# Side-chain replacements in a nanobody directed at a DUF4325 protein

The target was a DUF4325 domain-containing protein from unclassified Elusimicrobiota, possibly a single domain of it, and the binder was a 125-residue nanobody (VHH).

Target sequence: MTSSDGIKTQLKIKDLCGRSTVTRQDGKKVYRVIIKHWDKVDRIEVDFGNLTIASVSFLDEAVGQLALRYTRNEFASKIKLCRITHRDKRLLNDIITSRYRQRRKKNRI

Starting nanobody sequence: QVQLVESGGGSVQAGGSLRLSCAASGSTFFINTMGWFRQAPGKEREGVAALDVWGGNTYYADSVKGRFTVSLDNAKNTVYLQMNSLKPEDTALYYCAAALFPTRTPLSPSEYDYWGQGTQVTVSA

Here is the predicted structure of the unmutated complex.
């Protein structure tokens, strides 16, 4: 019986970045890893565990910028957020929404 | 930011009906689940009904199955709770809640990211 979830990869942010308090540059690193795997797997599980504080700049660089590159449906089907606090999830929702509005203004389609 | 505004609460006699509404506004783009919760004085908030916005699946607490119906008007970003055959034990402050991204336990308050202010439902014997 094959897995109904397909091929998945887990990205543990703390392990990738090596620190609990993450910076804008750490966000860019997370983004690059997500892009590297995007077409190779069905789902990317982005794990926010053991982070002390996720700043707006980190969230925007790591995940928010994906909205400028991928459609809402592509994002929703590919990205799963794990161990993210309600506060950070709400912040990311505002960031992603802003980026989709920005994309729509630049892109006539 | 997401704002949830409940309406439709009030007082009814046992056996009566009420329809609650919850209008969602703001950054609603990734709302996946809308839920109704209730809290009576001195008790913990409990899940009543929930709806998966994308898949259309509905979920009900055993205590309300067959009496309550949750539904969605996507055009208005509004979720409804039709409450029939109301009992005095349904008396509570009813909250609308929204969860970003898919959830596994739609009737668990801990899954929800946004909460309304609540609307009172009072059922007299």
């Amino acid at each position: 019986m094959t897995s109904s979830d397909g091929i998945k990869t887990q990205l543990k942010i703390k392990d990738l970045c090596g620190r609990s308090t993450v910076t804008r540059q750490d966000g860019k690193k997370v983004y690059r890893v997500i892009i590297k795997h995007w077409d190779k797997v069905d789902r990317i599980e982005v794990d926010f565990g053991n982070l002390t504080i996720a700043s707006v700049s980190f969230l925007d660089e790591a995940v928010g910028q994906l909205a400028l590159r991928y459609t809402r449906n592509e994002f929703a089907s590919k990205i799963k957020l794990c161990r993210i606090t309600h506060r950070d999830k709400r912040l990311l929702n505002d960031i992603i929404t802003s980026r989709y509005r920005q994309r729509r203004k630049k892109n006539r389609i | 930011q997401v704002q949830l505004v409940e309406s439709g609460g009030g007082s009814v006699q046992a056996g009566g009906s009420l329809r609650l509404s919850c209008a969602a506004s703001g950054s609603t783009f990734f709302i996946n689940t809308m839920g109704w919760f209730r809290q009576a004085p001195g008790k913990e908030r409990e899940g009543v009904a929930a709806l998966d916005v994308w898949g259309g699946n509905t979920y009900y607490a055993d205590s309300v199955k067959g009496r309550f119906t949750v539904s969605l008007d996507n055009a208005k970003n509004t979720v409804y709770l039709q409450m029939n055959s109301l009992k005095p034990e349904d008396t509570a402050l009813y909250y609308c809640a929204a969860a970003l991204f898919p959830t596994r336990t739609p009737l668990s308050p801990s899954e929800y990211d946004y909460w309304g202010q609540g609307t009172q439902v009072t059922v007299s014997a």

The site comprised helical target residues from Arg72 to Tyr100 and the strand residues Lys80 and Leu81. The nanobody's CDR1 lay against target Arg72, Phe75, Ile96 and Tyr100, while CDR3 met the largely basic patch of His86, Lys89, Arg90 and Asn93. Numbering is sequential along each chain, not an antibody scheme.

All structures and binding effects were model predictions, and experiments might show otherwise. Each step made two nanobody replacements in the parent sequence, meaning the best design so far.

## Step 1: Leu100→Tyr and Ser110→Tyr

In CDR3, Leu100 rested on target Lys89 and Asn93, and the Ser110 backbone hydrogen-bonded to target His86. The variant underperformed badly in silico. It had no reliable pose, perhaps because the added rings crowded the helix.

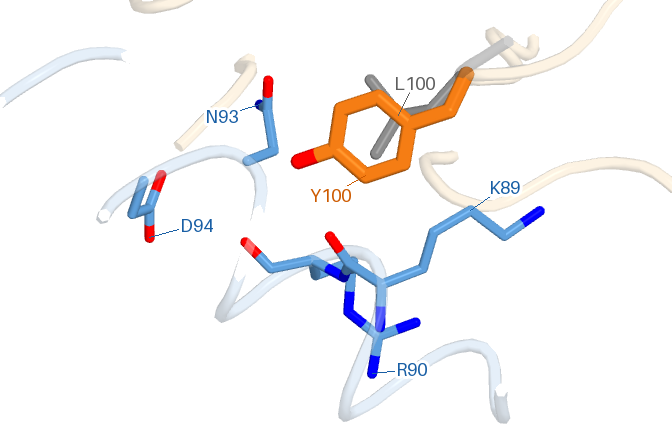
Leu100→Tyr overlaid on the parent pose near target Lys89, Arg90 and Asn93, with the old side chain gray, the new one orange and target residues blue. Dashes in these pictures mark polar contacts in a single prediction; only those that persist from model to model count as bonds in the text.

## Step 2: Leu100→Ala and Tyr114→Gln

Leu100 was shortened alongside a change to CDR3 Tyr114, which lay against target Arg90 and hydrogen-bonded to Asn93. A much weaker binder was expected. No dependable pose emerged; both replacements removed nonpolar surface that could cover the long stems of Lys89 and Arg90.

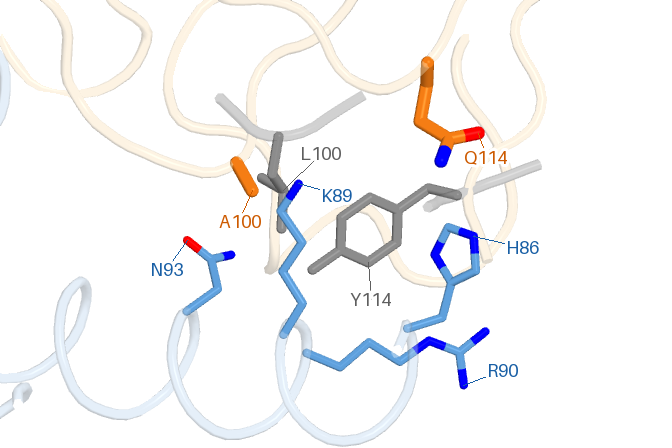
Leu100→Ala and Tyr114→Gln with target His86, Lys89, Arg90 and Asn93.

## Step 3: Phe30→Tyr and Asp113→Leu

CDR1 Phe30 nestled among target Arg72, Phe75, Ile96 and Tyr100. CDR3 Asp113 formed a salt bridge with target Lys89, a hydrogen bond to His86 and a backbone hydrogen bond to Arg90. The pair greatly underperformed the parent sequence in silico, leaving the binding geometry uncertain. Losing the charge or adding a hydroxyl to a mostly nonpolar patch could have been responsible.

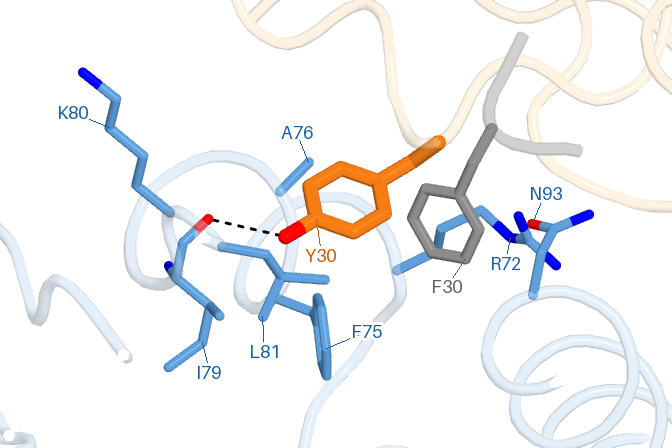
Phe30→Tyr with target Arg72, Phe75 and Leu81.

## Step 4: Phe101→Leu and Ser110→Ala

CDR3 Phe101 touched target Phe75, Leu81 and Lys89, while Ser110 bound His86 through its backbone. This variant was expected to bind far more weakly. Ala110 kept the backbone bond, whereas Leu101 retained Leu81 and Lys89 but lost Phe75, suggesting that leucine filled the space less well.

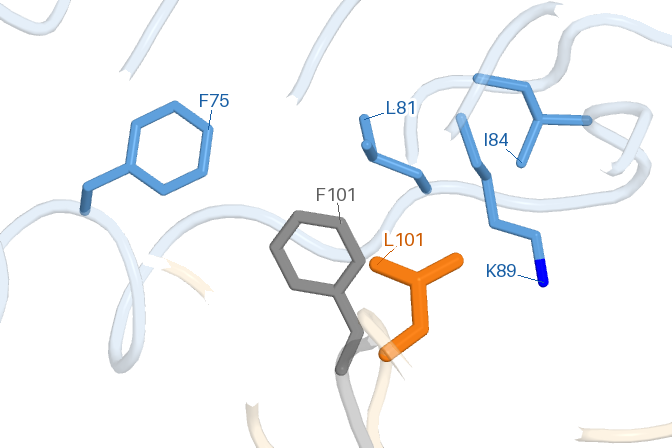
Phe101→Leu with target Phe75, Leu81 and Lys89.

## Step 5: Asp113→Tyr and Tyr114→Leu

These neighbors together engaged target His86, Lys89, Arg90 and Asn93. Replacing them produced severe underperformance in silico. The nanobody could not be placed with confidence, plausibly because it lacked both the carboxylate for Lys89 and the hydrogen-bonding ring beside Asn93.

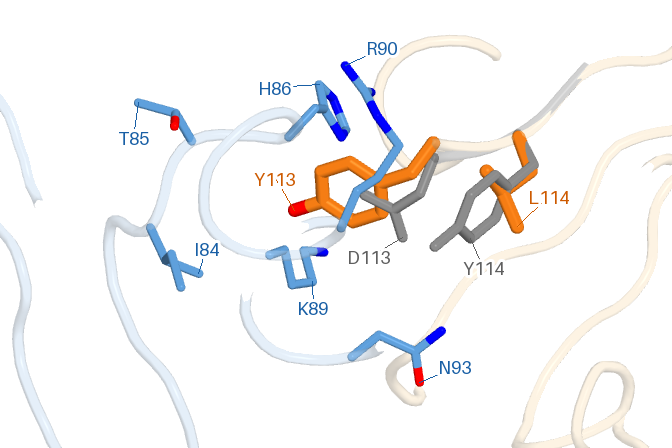
Asp113→Tyr and Tyr114→Leu overlaid on the parent pose near target His86, Lys89, Arg90 and Asn93.

## Step 6: Phe30→Trp and Leu100→Met

Phe30 occupied the patch around target Phe75 and Ile96, and Leu100 covered Lys89 and Asn93. The result was expected to be a far weaker binder, and its pose was unresolved. Both positions stayed hydrophobic, so size or shape probably mattered.

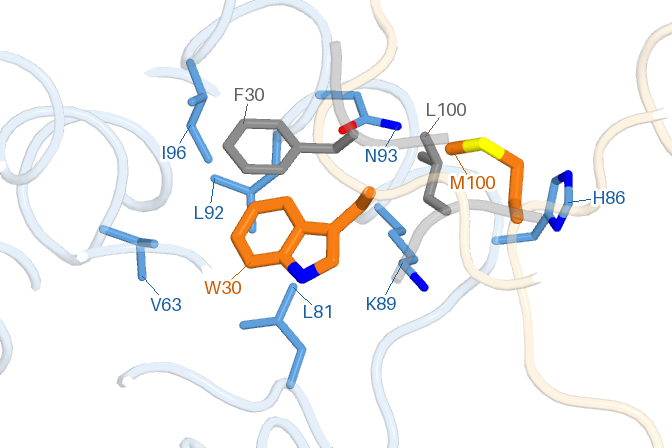
Phe30→Trp and Leu100→Met with target Leu81, Lys89, Asn93 and Ile96.

## Step 7: Phe29→Leu and Trp54→Leu

CDR1 Phe29 leaned on target Arg72 and Tyr100, with a backbone hydrogen bond to Arg72. CDR2 Trp54 also lay against Arg72. The variant outperformed in silico and became the parent sequence.

Leu29 preserved its predecessor's contacts, Leu54 only grazed Arg72, and nanobody Phe101 lost touch with Phe75. The contacts did not explain the gain, although they suggested that Arg72 needed no aromatic partner at either position.

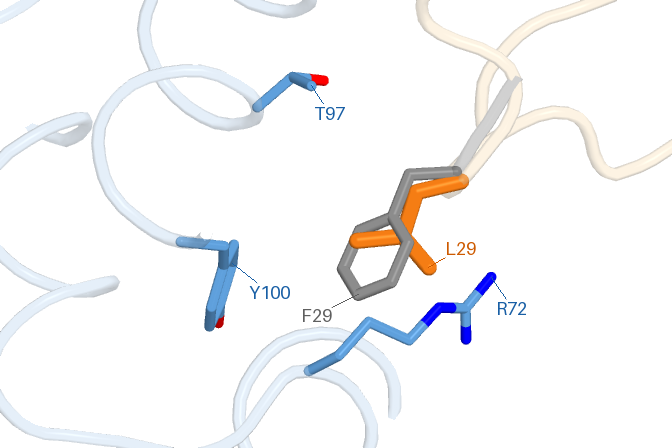
Phe29→Leu with target Arg72, Thr97 and Tyr100.

## Step 8: Phe101→Leu and Tyr114→Phe

Phe101 now touched target Leu81 and Lys89, and Tyr114 still met Arg90 and Asn93. Much weaker binding was expected for the variant, which lacked a credible pose. Phenylalanine at 114 had no hydroxyl to offer Asn93, but the smaller residue at 101 could also have contributed.

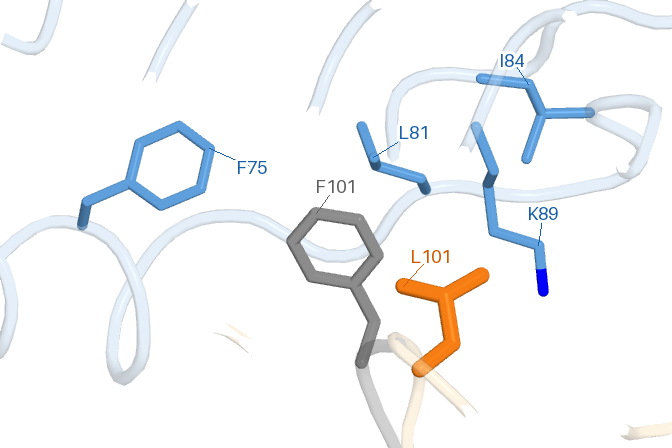
Phe101→Leu overlaid on the parent pose near target Phe75, Leu81 and Lys89.

## Step 9: Phe101→Asp and Thr103→Ile

Phe101 sat against target Leu81 and Lys89, whereas CDR3 Thr103 had no persistent target contact. In silico, the pair underperformed by a wide margin. No trustworthy pose was found. Despite the nearby lysine, a carboxylate probably suited the nonpolar surroundings of Leu81 poorly.

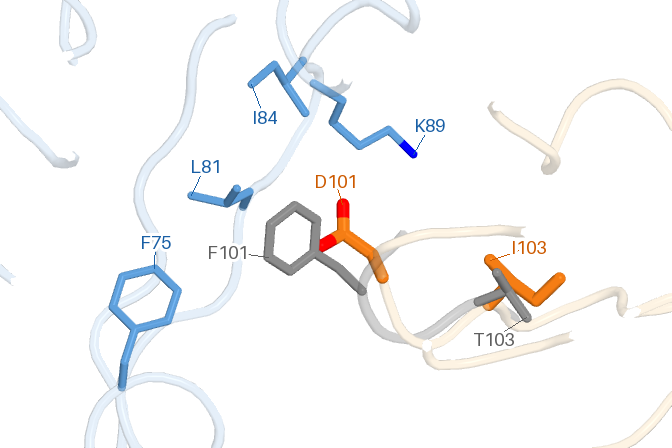
Phe101→Asp and Thr103→Ile overlaid on the parent pose near target Phe75, Leu81 and Lys89.

## Step 10: Phe30→Met and Leu54→Gln

Phe30 contacted target Arg72, Phe75, Ile96 and Tyr100, while Leu54 scarcely reached Arg72. This design was expected to be a stronger binder and was carried forward as the parent sequence.

Met30 gave up target Tyr100 but kept the rest, and Gln54 settled against Arg72. Nanobody Phe101 regained Phe75 and also reached Ile96. Flexible methionine may have made room for that ring, and glutamine may have suited the polar arginine, but their contributions were not separated.

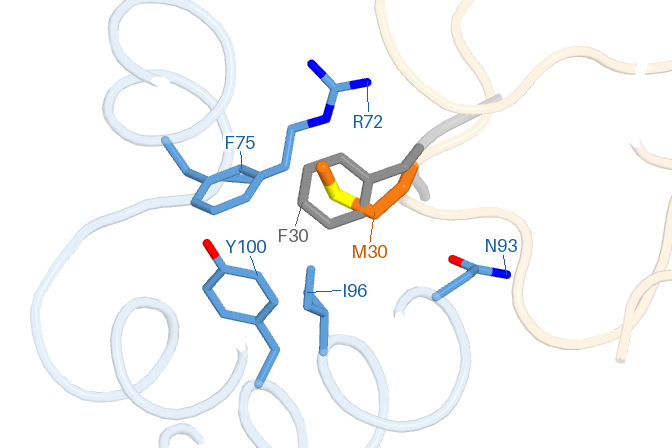
Phe30→Met with target Arg72, Phe75, Ile96 and Tyr100.

## Step 11: Asp113→Glu and Tyr114→His

Asp113 paired with target Lys89 and hydrogen-bonded to His86 and Arg90; Tyr114 engaged Arg90 and Asn93. The variant markedly underperformed in silico.

Glu113 kept the salt bridge and His114 still lay on Arg90, but the hydrogen bonds to His86, Arg90 and Asn93 disappeared. Nanobody Leu100 shifted from Lys89 to Arg90, and Phe101 picked up target Leu92. Preserving charge and aromatic character was apparently insufficient.

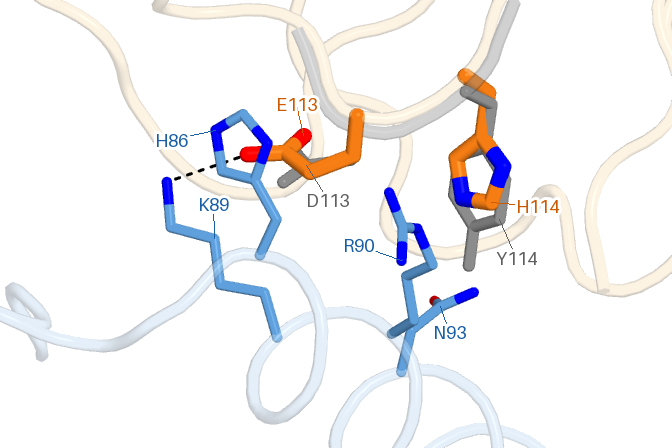
Asp113→Glu and Tyr114→His with target His86, Lys89, Arg90 and Asn93.

## Step 12: Phe101→Leu and Tyr114→Trp

Phe101 was surrounded by target Phe75, Leu81, Lys89 and Ile96, and Tyr114 spanned Arg90 and Asn93. A far weaker binder was expected, with no well-defined pose. Leucine may have underfilled the pocket, while tryptophan may have been unable to mimic tyrosine's hydrogen bond.

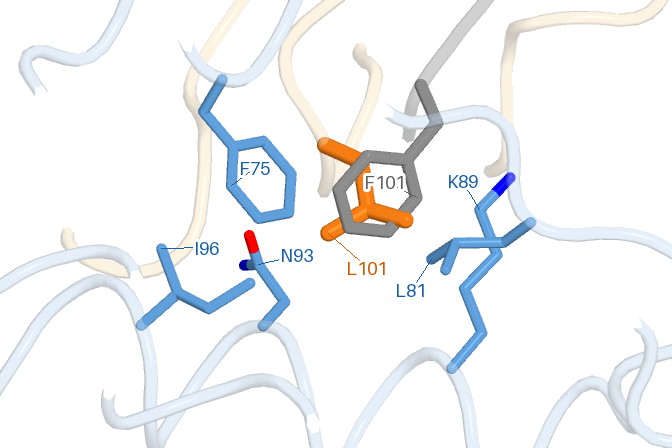
Phe101→Leu with target Phe75, Leu81, Lys89 and Ile96.

## Step 13: Leu100→Asp and Phe101→Tyr

Leu100 covered target Lys89 and Asn93, next to Phe101 in its pocket. These replacements underperformed heavily in silico and yielded no reliable placement. Both put polar groups where hydrocarbon had met the target, probably at a cost in shedding water.

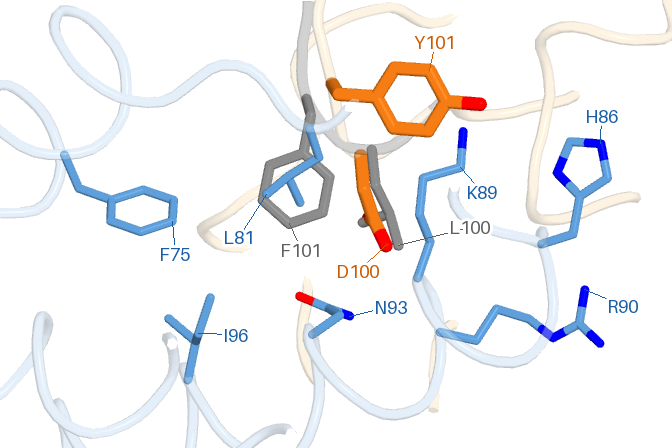
Leu100→Asp and Phe101→Tyr overlaid on the parent pose near target Phe75, Leu81, Lys89 and Asn93.

## Step 14: Leu100→Ser and Phe101→Met

The same two residues, which shared contact with target Lys89, were changed again. The variant was expected to be a much weaker binder. Its pose was uncertain; serine offered little packing surface, and methionine may have been a poor substitute for a flat ring.

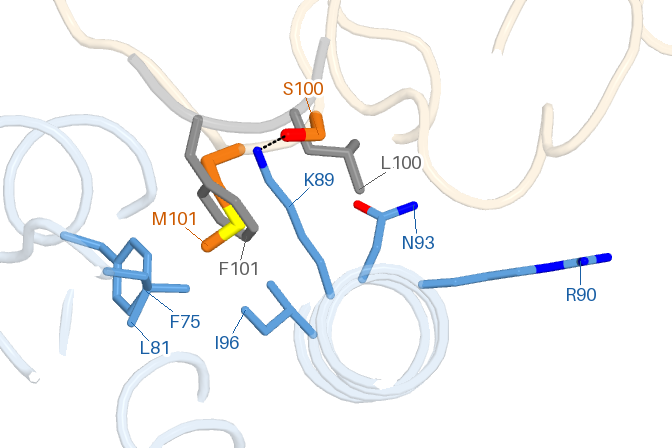
Leu100→Ser and Phe101→Met with target Phe75, Leu81, Lys89 and Asn93.

## Step 15: Ile31→Val and Asp113→Glu

CDR1 Ile31 just brushed target Arg72, and Asp113 engaged His86, Lys89 and Arg90. The pair underperformed in silico.

Glu113 nevertheless retained the salt bridge and hydrogen bonds and added packing against His86 and Arg90. The Val31 backbone hydrogen-bonded to Arg72, and nanobody Ser27 gained a hydrogen bond to Asn93. These contacts did not account for the decline.

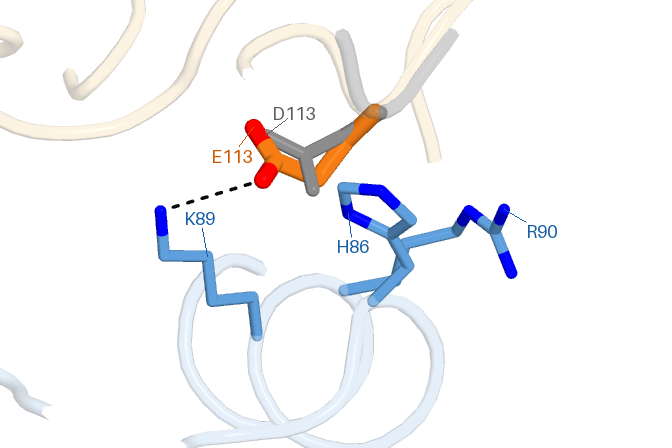
Asp113→Glu with target His86, Lys89 and Arg90.

## Step 16: Met30→Glu and Ser110→Gly

Met30 lay against target Arg72, Phe75 and Ile96, and the Ser110 backbone bound His86. Binding was expected to be far weaker, and no convincing pose emerged. Glutamate may have buried a charge beside Phe75 and Ile96, while glycine could have loosened CDR3.

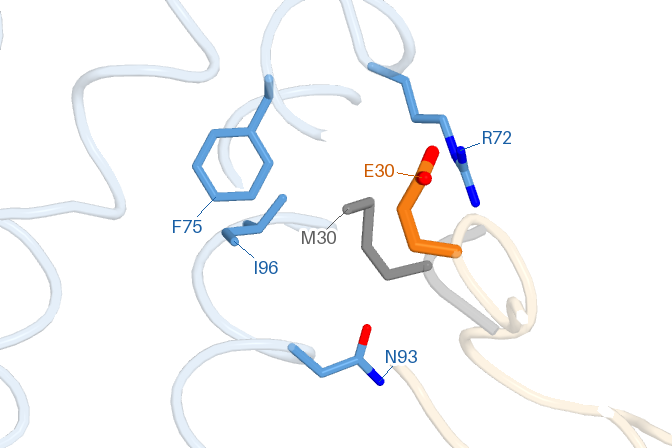
Met30→Glu overlaid on the parent pose near target Arg72, Phe75 and Ile96.

## Step 17: Gln54→Trp and Phe101→Leu

Gln54 touched target Arg72, and Phe101 contacted Phe75, Leu81, Lys89 and Ile96. This variant was expected to be a weaker binder than the parent sequence.

The restored Trp54 lay on Arg72, but Leu101 held only Lys89. A close approach of like charges, nanobody Arg104 and target Lys80, also disappeared. The lost hydrophobic packing plausibly outweighed that relief.

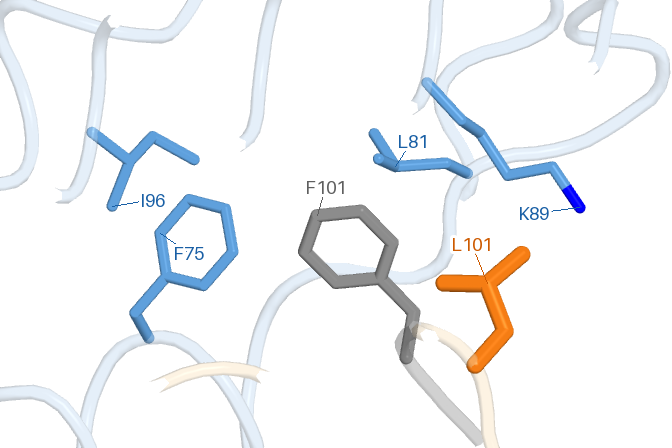
Phe101→Leu with target Phe75, Leu81, Lys89 and Ile96.

## The final design

The best design came from step 10 and carried Phe29→Leu, Phe30→Met and Trp54→Gln relative to the start. It far outperformed the starting nanobody in silico, although its predicted interface was only moderately confident.

Final nanobody sequence: QVQLVESGGGSVQAGGSLRLSCAASGSTLMINTMGWFRQAPGKEREGVAALDVQGGNTYYADSVKGRFTVSLDNAKNTVYLQMNSLKPEDTALYYCAAALFPTRTPLSPSEYDYWGQGTQVTVSA

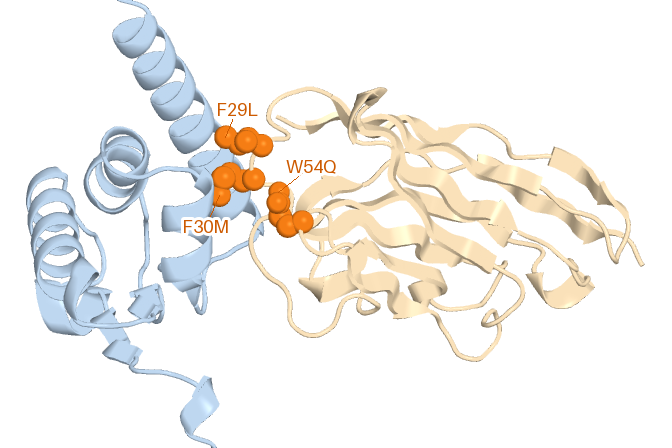
The final complex, with the target pale blue, the nanobody pale orange and side chains differing from the start as orange spheres.

## What the predictions favored

Because replacements came in pairs, single-position preferences remained inferences. The predictions favored keeping the CDR3 contacts: Leu100 across target Lys89 and Asn93, Phe101 against target Phe75, Leu81 and Ile96, Asp113 for the Lys89 salt bridge, and Tyr114 for Arg90 packing and the Asn93 hydrogen bond. Ser110 supplied a backbone bond to target His86. Every variant altering any of these underperformed in silico, even with conservative replacements. Nanobody Gln1 and Ser27, which hydrogen-bonded to target Asp94, were never varied.

Around target Arg72, the predictions favored nonaromatic side chains in combination: leucine at nanobody position 29, flexible, nonpolar methionine at 30 and polar, neutral glutamine at 54. They argued against larger rings or a charge at 30, losing the carboxylate at 113, and trading the hydrophobic residues at 100 or 101 for acids, however basic the neighboring target surface.